The target is a flavin reductase like domain-containing protein, possibly just one domain of it: MSQLSDDFRTAFRHHPAGVALITATVDEVPYGLTISSLASLSIAPVSVSFSLSKESGAAGAVLAATSFMIHMLGEEHEELATNFARPGAPRFTPEQNFQFLPTGEPYLAGAPIAFRSSIHSSISVGGSRLIAAEVHEIIQGTPQQHLLHQDRRYLRLSGLHSGIQQA

The starting design is a 78-residue minibinder: SRALGFTDDDGAAYKRLRPHLERIAYHVERGENDEALRAVDEALAALEKEKVSEEFRKWARSQAERPRELVRRRMARQ

Predicted structure:
């Protein structure tokens, strides 16, 4: 691994990011993965961007699905986010309480916001793929502070934010 | 939207299978490829003993087969 690669990983480790969960169903089997690369892209058409590792098994499902869900996770979802980032971990267990949309996508009703989306275009770069996705439906769930990730840890702004603002 | 509809028999089977599925994840996370593949085989063997719905069986098989595919891909890239 090059010095540039090491320095790059270190730099992005310090960059705070929102945490999202992407879910899809292919051949009646649900897939999902946690990402921290979600970004707004355009409002005409309504679109977002994110990146996927080509090595992720769930990445293939997202690429193959007619549509998929993108959940902006809340602070209560820290354990769920960890689970969907662990390779090989069991997913969509009874305790995780996913619902399924009429079109088949696994849906996390507790997430503050979710987008039903489909791929608009993608670009392959090394071991990753950059996705531009069009948003077809926005579902509002349980309002809460959004989950953040920085320095290999999840952050809970509600406690810090509330204490600072109220004091 | 609809909830995942596992039966009572599926719920009982899940409790017996969960330690197997977690063992797969444990070995995959640690990069212990041979141990992960053995844990996959054990999970699938345990599933074959269960009387479960078609939906549960398909879900449970996927929880073993997805990690197996991941491990095999890692080993092939070497």
């Amino acid at each position: 691994m090059s010095q540039l690669s090491d320095d790059f990983r270190t730099a992005f480790r310090h960059h705070p990011a929102g945490v999202a969960l992407i879910t899809a169903t292919v051949d009646e089997v649900p897939y999902g993965l946690t990402i921290s690369s979600l970004a707004s892209l355009s409002i005409a058409p309504v679109s977002v961007s994110f990146s996927l590792s080509k090595e992720s098994g769930a990445a293939g499902a997202v690429l193959a699905a007619t549509s998929f869900m993108i959940h902006m996770l809340g602070e209560e979802h820290e354990e769920l986010a960890t689970n969907f980032a662990r390779p090989g971990a069991p997913r969509f267990t009874p305790e995780q309480n996913f619902q399924f949309l009429p079109t088949g996508e696994p849906y996390l009703a507790g997430a503050p916001i979710a987008f039903r989306s489909s791929i608009h275009s993608s670009i392959s770069v090394g071991g990753s793929r950059l996705i531009a996705a069009e948003v077809h439906e926005i579902i509002q769930g349980t309002p809460q502070q959004h989950l953040l990730h920085q320095d290999r840890r999840y952050l809970r702004l509600s406690g810090l934010h509330s204490g600072i603002q109220q004091a | 939207s609809r909830a995942l509809g596992f039966t009572d028999d599926d719920g009982a089977a899940y409790k017996r299978l969960r330690p197997h599925l977690e063992r797969i994840a444990y070995h995959v996370e640690r990069g212990e490829n041979d141990e992960a593949l053995r844990a996959v085989d054990e999970a699938l063997a345990a599933l074959e003993k269960e009387k479960v719905s078609e939906e549960f069986r398909k879900w449970a098989r996927s929880q073993a087969e997805r990690p197996r595919e991941l491990v095999r891909r890692r080993m092939a890239r070497q």

The site is built mostly from loops. Its center is the target stretch from R86 to E95, where three prolines (P87, P90 and P94) lie between charged ends. Strands carrying target Y31 and F100 complete it. The binder meets this surface with its N-terminal loop, helix 1 and helix 3.

All structures and binding effects here come from computation, not from experiment. Each trial makes one or more replacements in the template, the best binder so far, and is compared with it.

Trial 1 changes F to M at position 6 and R to M at position 73. Predicted affinity is about the same, so the starting design remains the template. In the binder's N-terminal loop, M6 rests on target P94 just as F6 does, suggesting that this contact does not need an aromatic ring. Position 73, in helix 3, only grazes the target with either side chain.

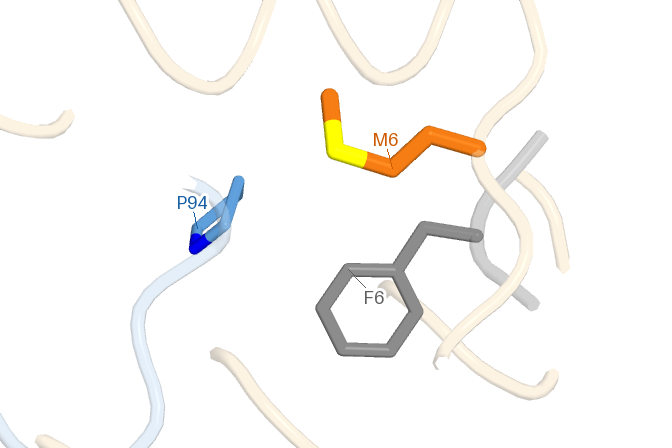
F to M at binder position 6 beside target P94, with the old side chain in gray, the new one in orange and the target in blue. Each close-up shows one of several predicted models, with close polar atoms joined by dashes; the text goes by what most predictions agree on, which may be fewer bonds.

Trial 2 combines E to Y at position 29, L to I at position 70 and R to K at position 73. Predicted affinity is far lower. The template's E29, in helix 1, forms a salt bridge with target R86, while its L70 and R73 make only glancing contact. The variant cannot be placed reliably on the target. Losing the negative charge opposite R86 is a plausible cause, though the three replacements are not tested separately.

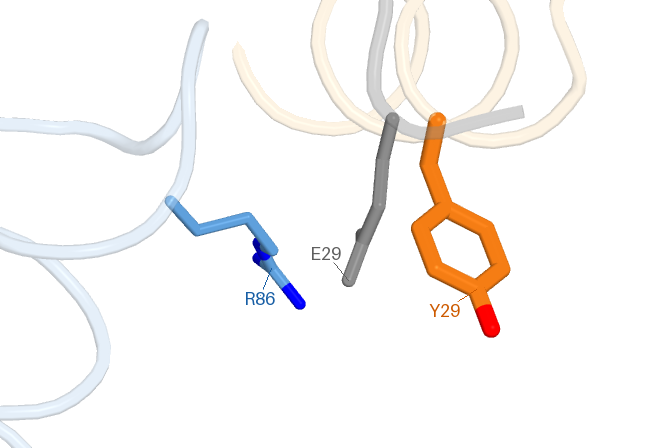
E to Y at binder position 29, with target R86.

Trial 3 makes a single replacement, A to G at position 3, and predicted affinity falls sharply. Binder A3 only brushes target F98 and Q99, so its contacts do not explain why the variant has no dependable binding pose. Glycine allows a backbone more freedom, and it may loosen the loop where neighboring binder R2 makes a backbone hydrogen bond with target F100.

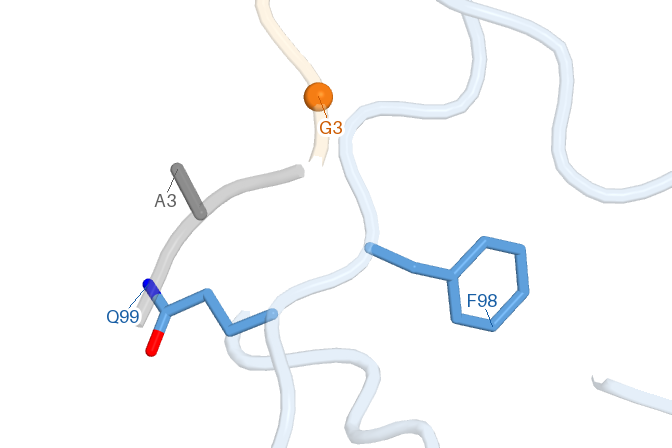
A to G at binder position 3, laid onto the template's pose near target F98 and Q99.

In trial 4, the replacements are S to Y at position 1, Y to Q at position 14 and E to Y at position 22. The result is much lower predicted affinity. In the template, S1 hydrogen bonds to target Q99 and touches L101, while binder E22 lies against target P90. Binder Y14, in helix 1, covers target T93, P94 and E95 and hydrogen bonds to E95. Glutamine could hardly supply that broad ring surface, but with the variant's position uncertain, any of the three changes could contribute.

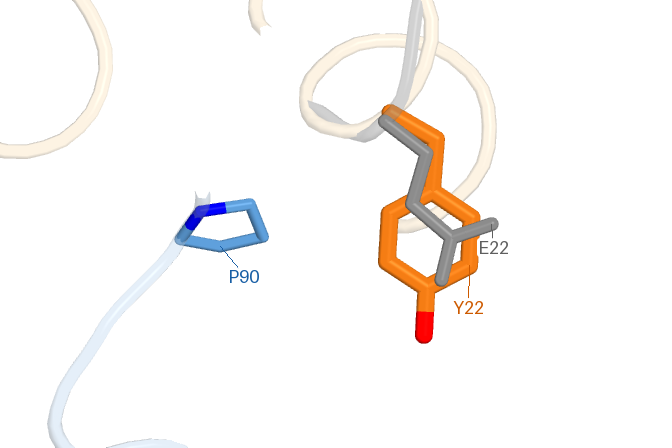
E to Y at binder position 22, overlaid on the template's pose beside target P90.

Trial 5 brings together E to L at position 22, E to A at position 29 and R to E at position 77. Predicted affinity drops a long way, and no convincing complex emerges. Alanine cannot keep the salt bridge to target R86, and the new binder E77 puts a negative charge where arginine skims target E55. Either could hurt, as could the altered side chain facing target P90.

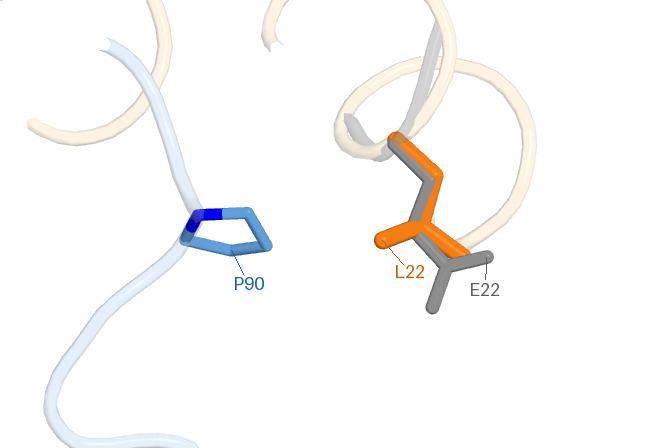
E to L at binder position 22, placed on the template's pose with target P90.

Trial 6 changes only L to G at position 21, giving far lower predicted affinity. Binder L21 extends from helix 1 onto the ring of target P90, and the glycine variant has no well-defined pose. Glycine removes the nonpolar side chain and is also a poor helix former, so the damage may reach both the contact and the helix behind it.

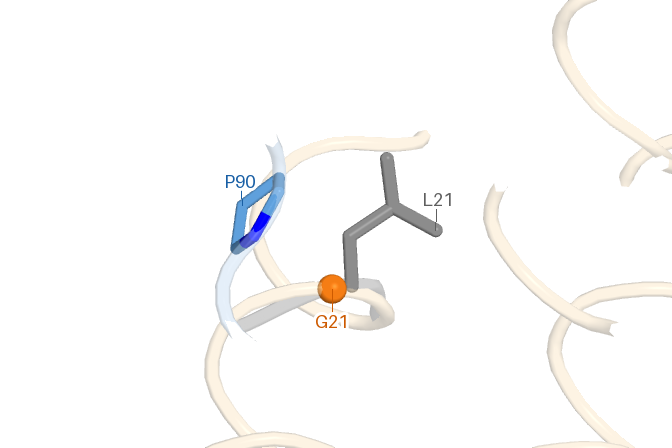
L to G at binder position 21, superimposed on the template's pose next to target P90.

Trial 7 tries R to N at position 18, E to I at position 22 and W to M at position 59. Predicted affinity is much lower, with no trustworthy placement of the binder. The template's R18 pairs with target E95, a salt bridge that neutral asparagine cannot make. Its W59, in helix 3, sits against target F92 and T93 and hydrogen bonds to the backbone of R91 and F92. Methionine has neither tryptophan's flat surface nor its ring NH. With the contact at target P90 changing too, the loss cannot be assigned to one replacement.

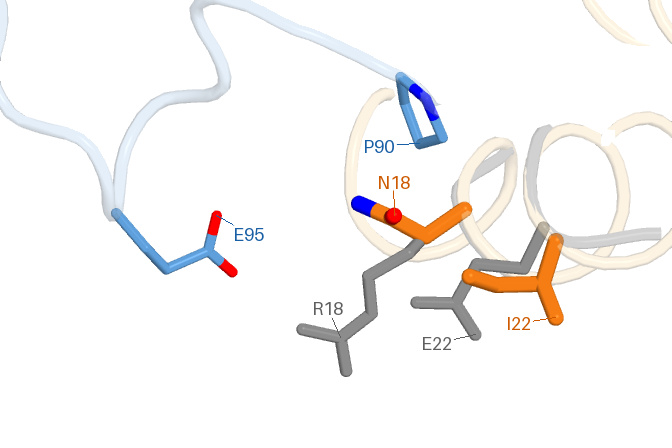
E to I at binder position 22 and R to N at position 18, laid onto the template's pose with target P90 and E95.

Trial 8 tests L to M at position 21, and predicted affinity comes out far lower. Methionine is nonpolar and close to leucine in size, yet this variant also fails to settle on the target. Taken with the glycine result, this suggests that leucine's branched shape matters, either for fitting target P90 or for supporting the binder's own fold.

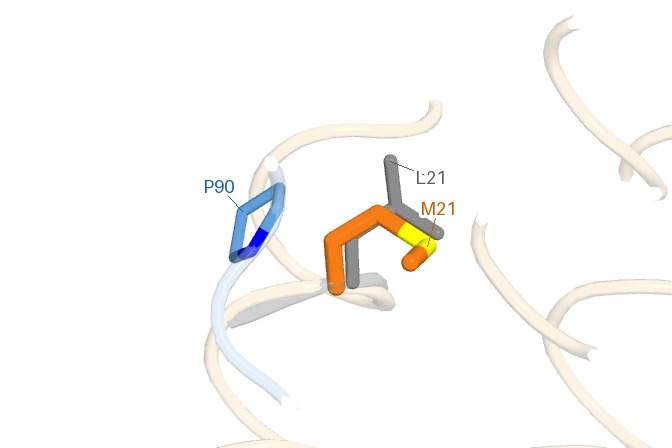
L to M at binder position 21, shown in the template's pose beside target P90.

Trial 9 changes R to F at position 2, E to D at position 29 and R to Q at position 66. Predicted affinity is higher, and this variant becomes the template. Where binder R2 makes a backbone hydrogen bond with target F100, F2 nestles against target P30 and F100, both good partners for an aromatic ring. The shorter binder D29 keeps its charge but hardly reaches target R86, and Q66 lies on target Y31 as arginine does. The new nonpolar contact may outweigh the lost salt bridge, although no replacement is isolated here.

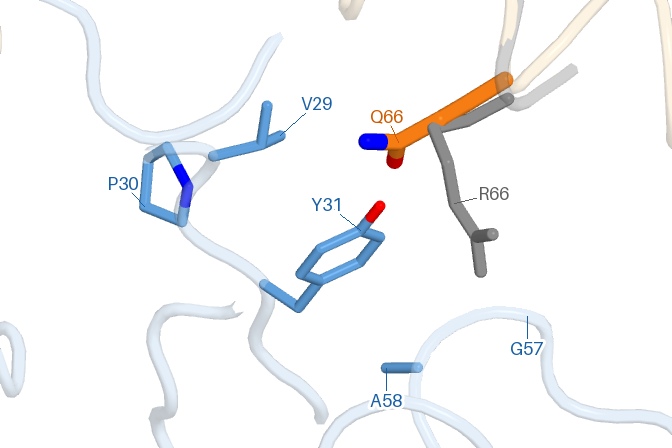
R to Q at binder position 66, with target V29, P30, Y31, G57 and A58.

Trial 10, Y to M at position 26, leaves predicted affinity essentially unchanged. Both side chains at this helix 1 position just skim target R86, so there seems to be little to gain or lose. The template keeps Y26.

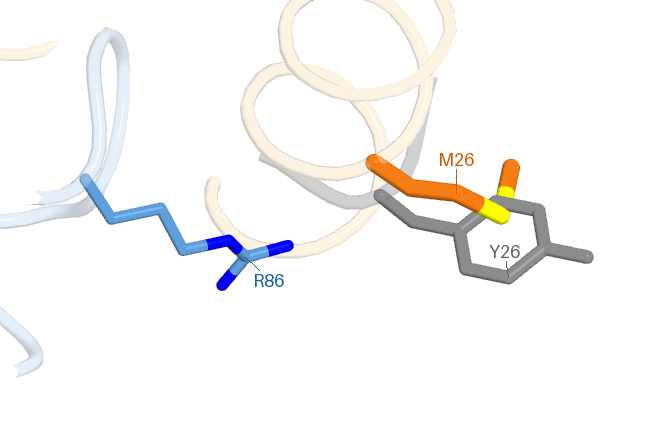
Y to M at binder position 26, near target R86.

Trial 11 changes R to Y at position 77. Predicted affinity holds about level, and the replacement is not kept. In the current template, R77 forms a salt bridge with target E55 from the end of helix 3, whereas tyrosine finds no lasting contact. A salt bridge at the rim of an interface competes with water, which may be why this one appears dispensable.

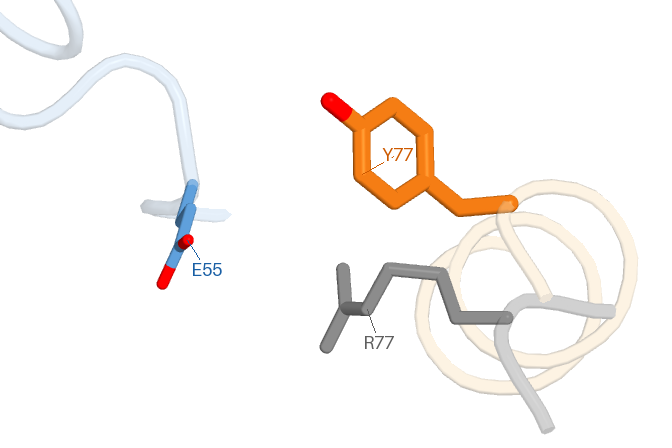
R to Y at binder position 77, with target E55.

With Y to E at position 14, trial 12 gives far lower predicted affinity. The replacement removes the ring that covers target T93, P94 and E95, along with its hydrogen bond, and the binder's pose becomes uncertain. It also brings a negative charge toward target E95. This time position 14 changes alone, and the lost ring is an explanation that would fit the glutamine in trial 4 as well.

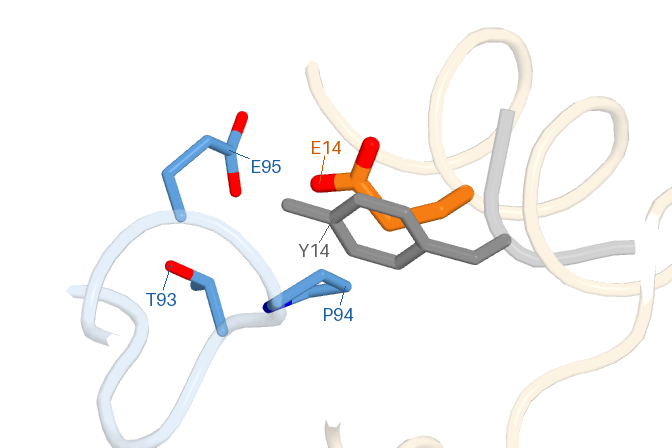
Y to E at binder position 14, with target T93, P94 and E95.

Trial 13 pairs D to E at position 29 with Q to V at position 63. Predicted affinity is lower. Binder E29 regains the salt bridge with target R86 and leans against it. In helix 3, however, Q63 gives up its hydrogen bond to the backbone of target R91, and V63 touches target P90 instead. Since the contacts at position 29 look improved, the valine is the likelier culprit: its side chain cannot hydrogen bond, and it is less comfortable in a helix.

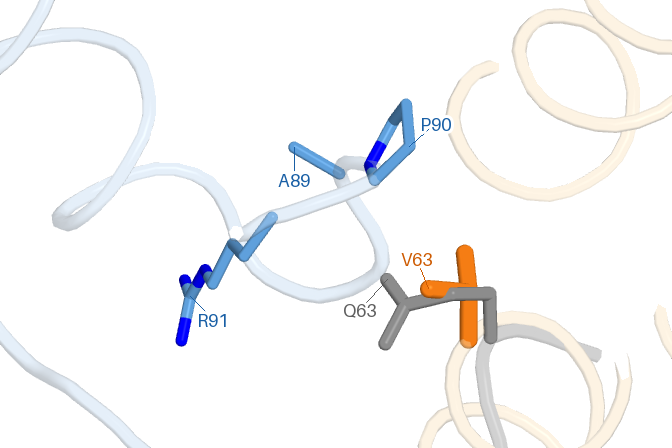
Q to V at binder position 63, with target A89, P90 and R91.

Trial 14 makes the replacements R to K at position 18 and E to R at position 55. Predicted affinity rises, and both are carried forward. Binder K18 preserves the salt bridge with target E95. In helix 3, the binder's E55 has no stable target contact, while R55 lightly touches target F100. Elsewhere, binder D29 now forms a salt bridge with target R86. A small shift in how the binder sits may be responsible, as the local contacts explain little.

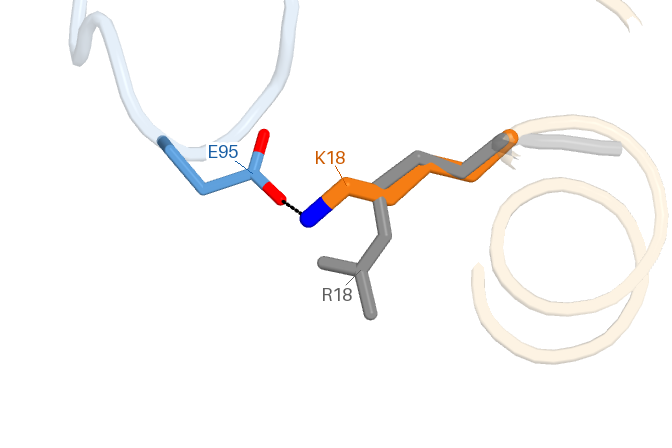
R to K at binder position 18, opposite target E95.

Trial 15 changes L to H at position 70. This gives higher predicted affinity, and H70 joins the template. Both side chains reach from helix 3 to target P87, so the gain belongs to this replacement without any new partner to account for it. Aromatic rings often stack well on proline, and histidine may fit this spot better while tolerating partial exposure to water.

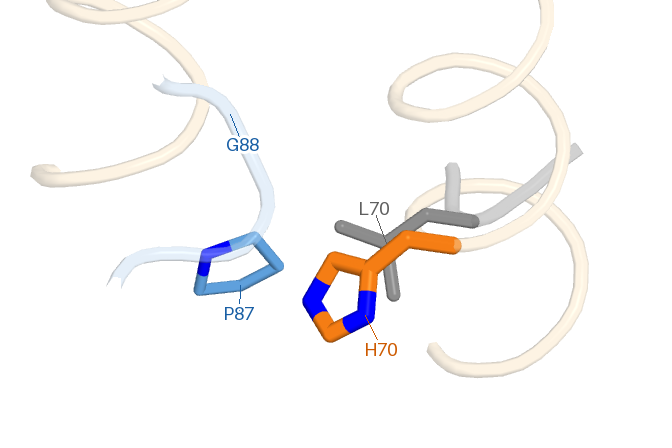
L to H at binder position 70, with target P87 and G88.

Trial 16 combines G to L at position 11, S to V at position 62 and R to E at position 73. Predicted affinity is higher, making this the new template. Binder L11 reaches target P94 from a helix 1 position where glycine has no steady contact. Binder V62 fits against target V29 and Y31, where serine only grazes V29. At position 73, a hydrogen bond to the backbone of target E55 gives way to a salt bridge with target K54 and a hydrogen bond to S56. Binder W59 also picks up target P30. Each replacement suits its surroundings, but their separate shares are unknown.

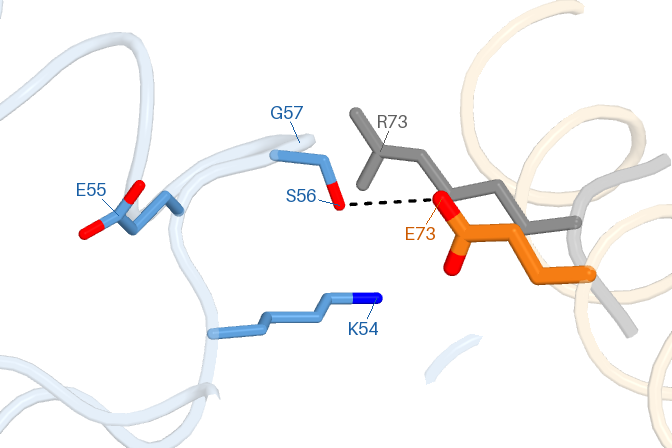
R to E at binder position 73, with target K54, E55, S56 and G57.

Trial 17 changes L to V at position 11, V to A at position 28 and E to T at position 73. Predicted affinity goes down, so the template stands. All three side chains get shorter. Binder V11 no longer reaches target P94, A28 merely brushes target G88 where valine covers P87 and G88, and T73 loses the links to target K54 and S56. Binder A3 also slips off target Q99. A salt bridge gained between binder R77 and target E55 apparently cannot make up for the lost reach.

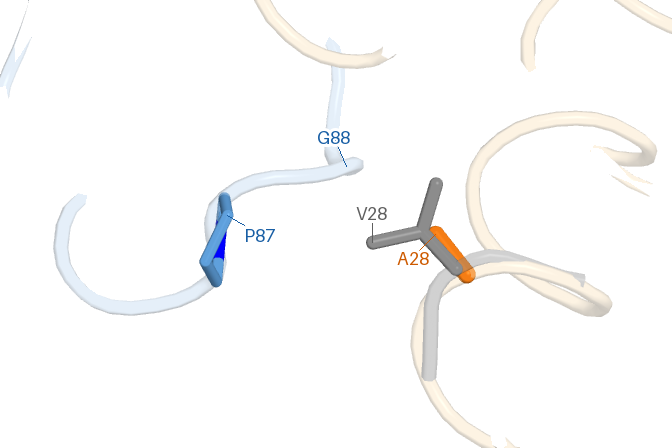
V to A at binder position 28, with target P87 and G88.

Trial 18 tries W to F at position 59, Q to M at position 66 and E to F at position 69. Predicted affinity is far lower. Some contacts grow: binder M66 adds target G57 and A58 to Y31, F69 presses on target S56 where glutamate only skims the loop, and binder A25 meets target G88. But F59, while still touching target P30 and F92, loses T93 and the backbone hydrogen bonds. On helix 1, L11 parts from target P94 and Y14 from target E95. Losing tryptophan may unseat that side of the binder, which would agree with trial 7, though neither trial changes it alone.

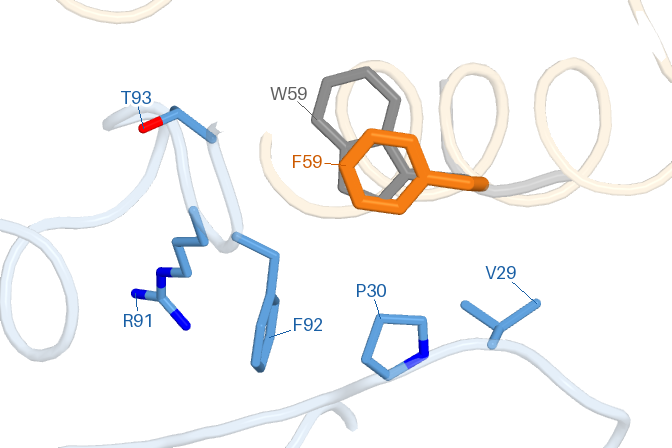
W to F at binder position 59, with target V29, P30, R91, F92 and T93.

The best design is the one from trial 16, which also carries the replacements from trials 9, 14 and 15. Its predicted affinity is far higher than the starting design's, and its interface is modelled with confidence.

Its sequence is: SFALGFTDDDLAAYKRLKPHLERIAYHVDRGENDEALRAVDEALAALEKEKVSERFRKWARVQAEQPREHVRERMARQ

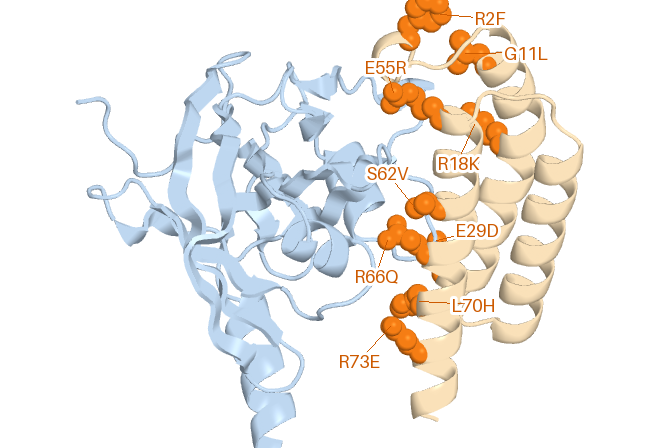
The whole final complex, with the target in pale blue, the binder in pale orange and side chains that differ from the start as orange spheres.

The predictions favor a binder that covers this target's prolines with well-fitted side chains. Binder L21 sits on target P90, V28 and H70 on target P87, and Y14, L11 and F6 on target P94, with methionine also acceptable at position 6. Single replacements give the clearest support for leucine at 21, tyrosine at 14 and histidine at 70, and for alanine over glycine at 3.

Trials with several replacements point, less directly, to hydrogen bond donors at binder W59 and Q63 for the target backbone around R91, and to nonpolar V62 against target V29 and Y31. Around this center, the favored design matches charges, pairing binder K18, D29 and E73 with target E95, R86 and K54, respectively. Binder positions 26 and 77 appear more forgiving.

The predictions argue against glycine at binder position 3 or 21, methionine at 21, an acid at 14, and shortening the side chains at 11, 28 and 73 together. They also disfavor the variants that give up hydrogen bonds to the target backbone at 59 or 63, even when nonpolar contact is gained in return.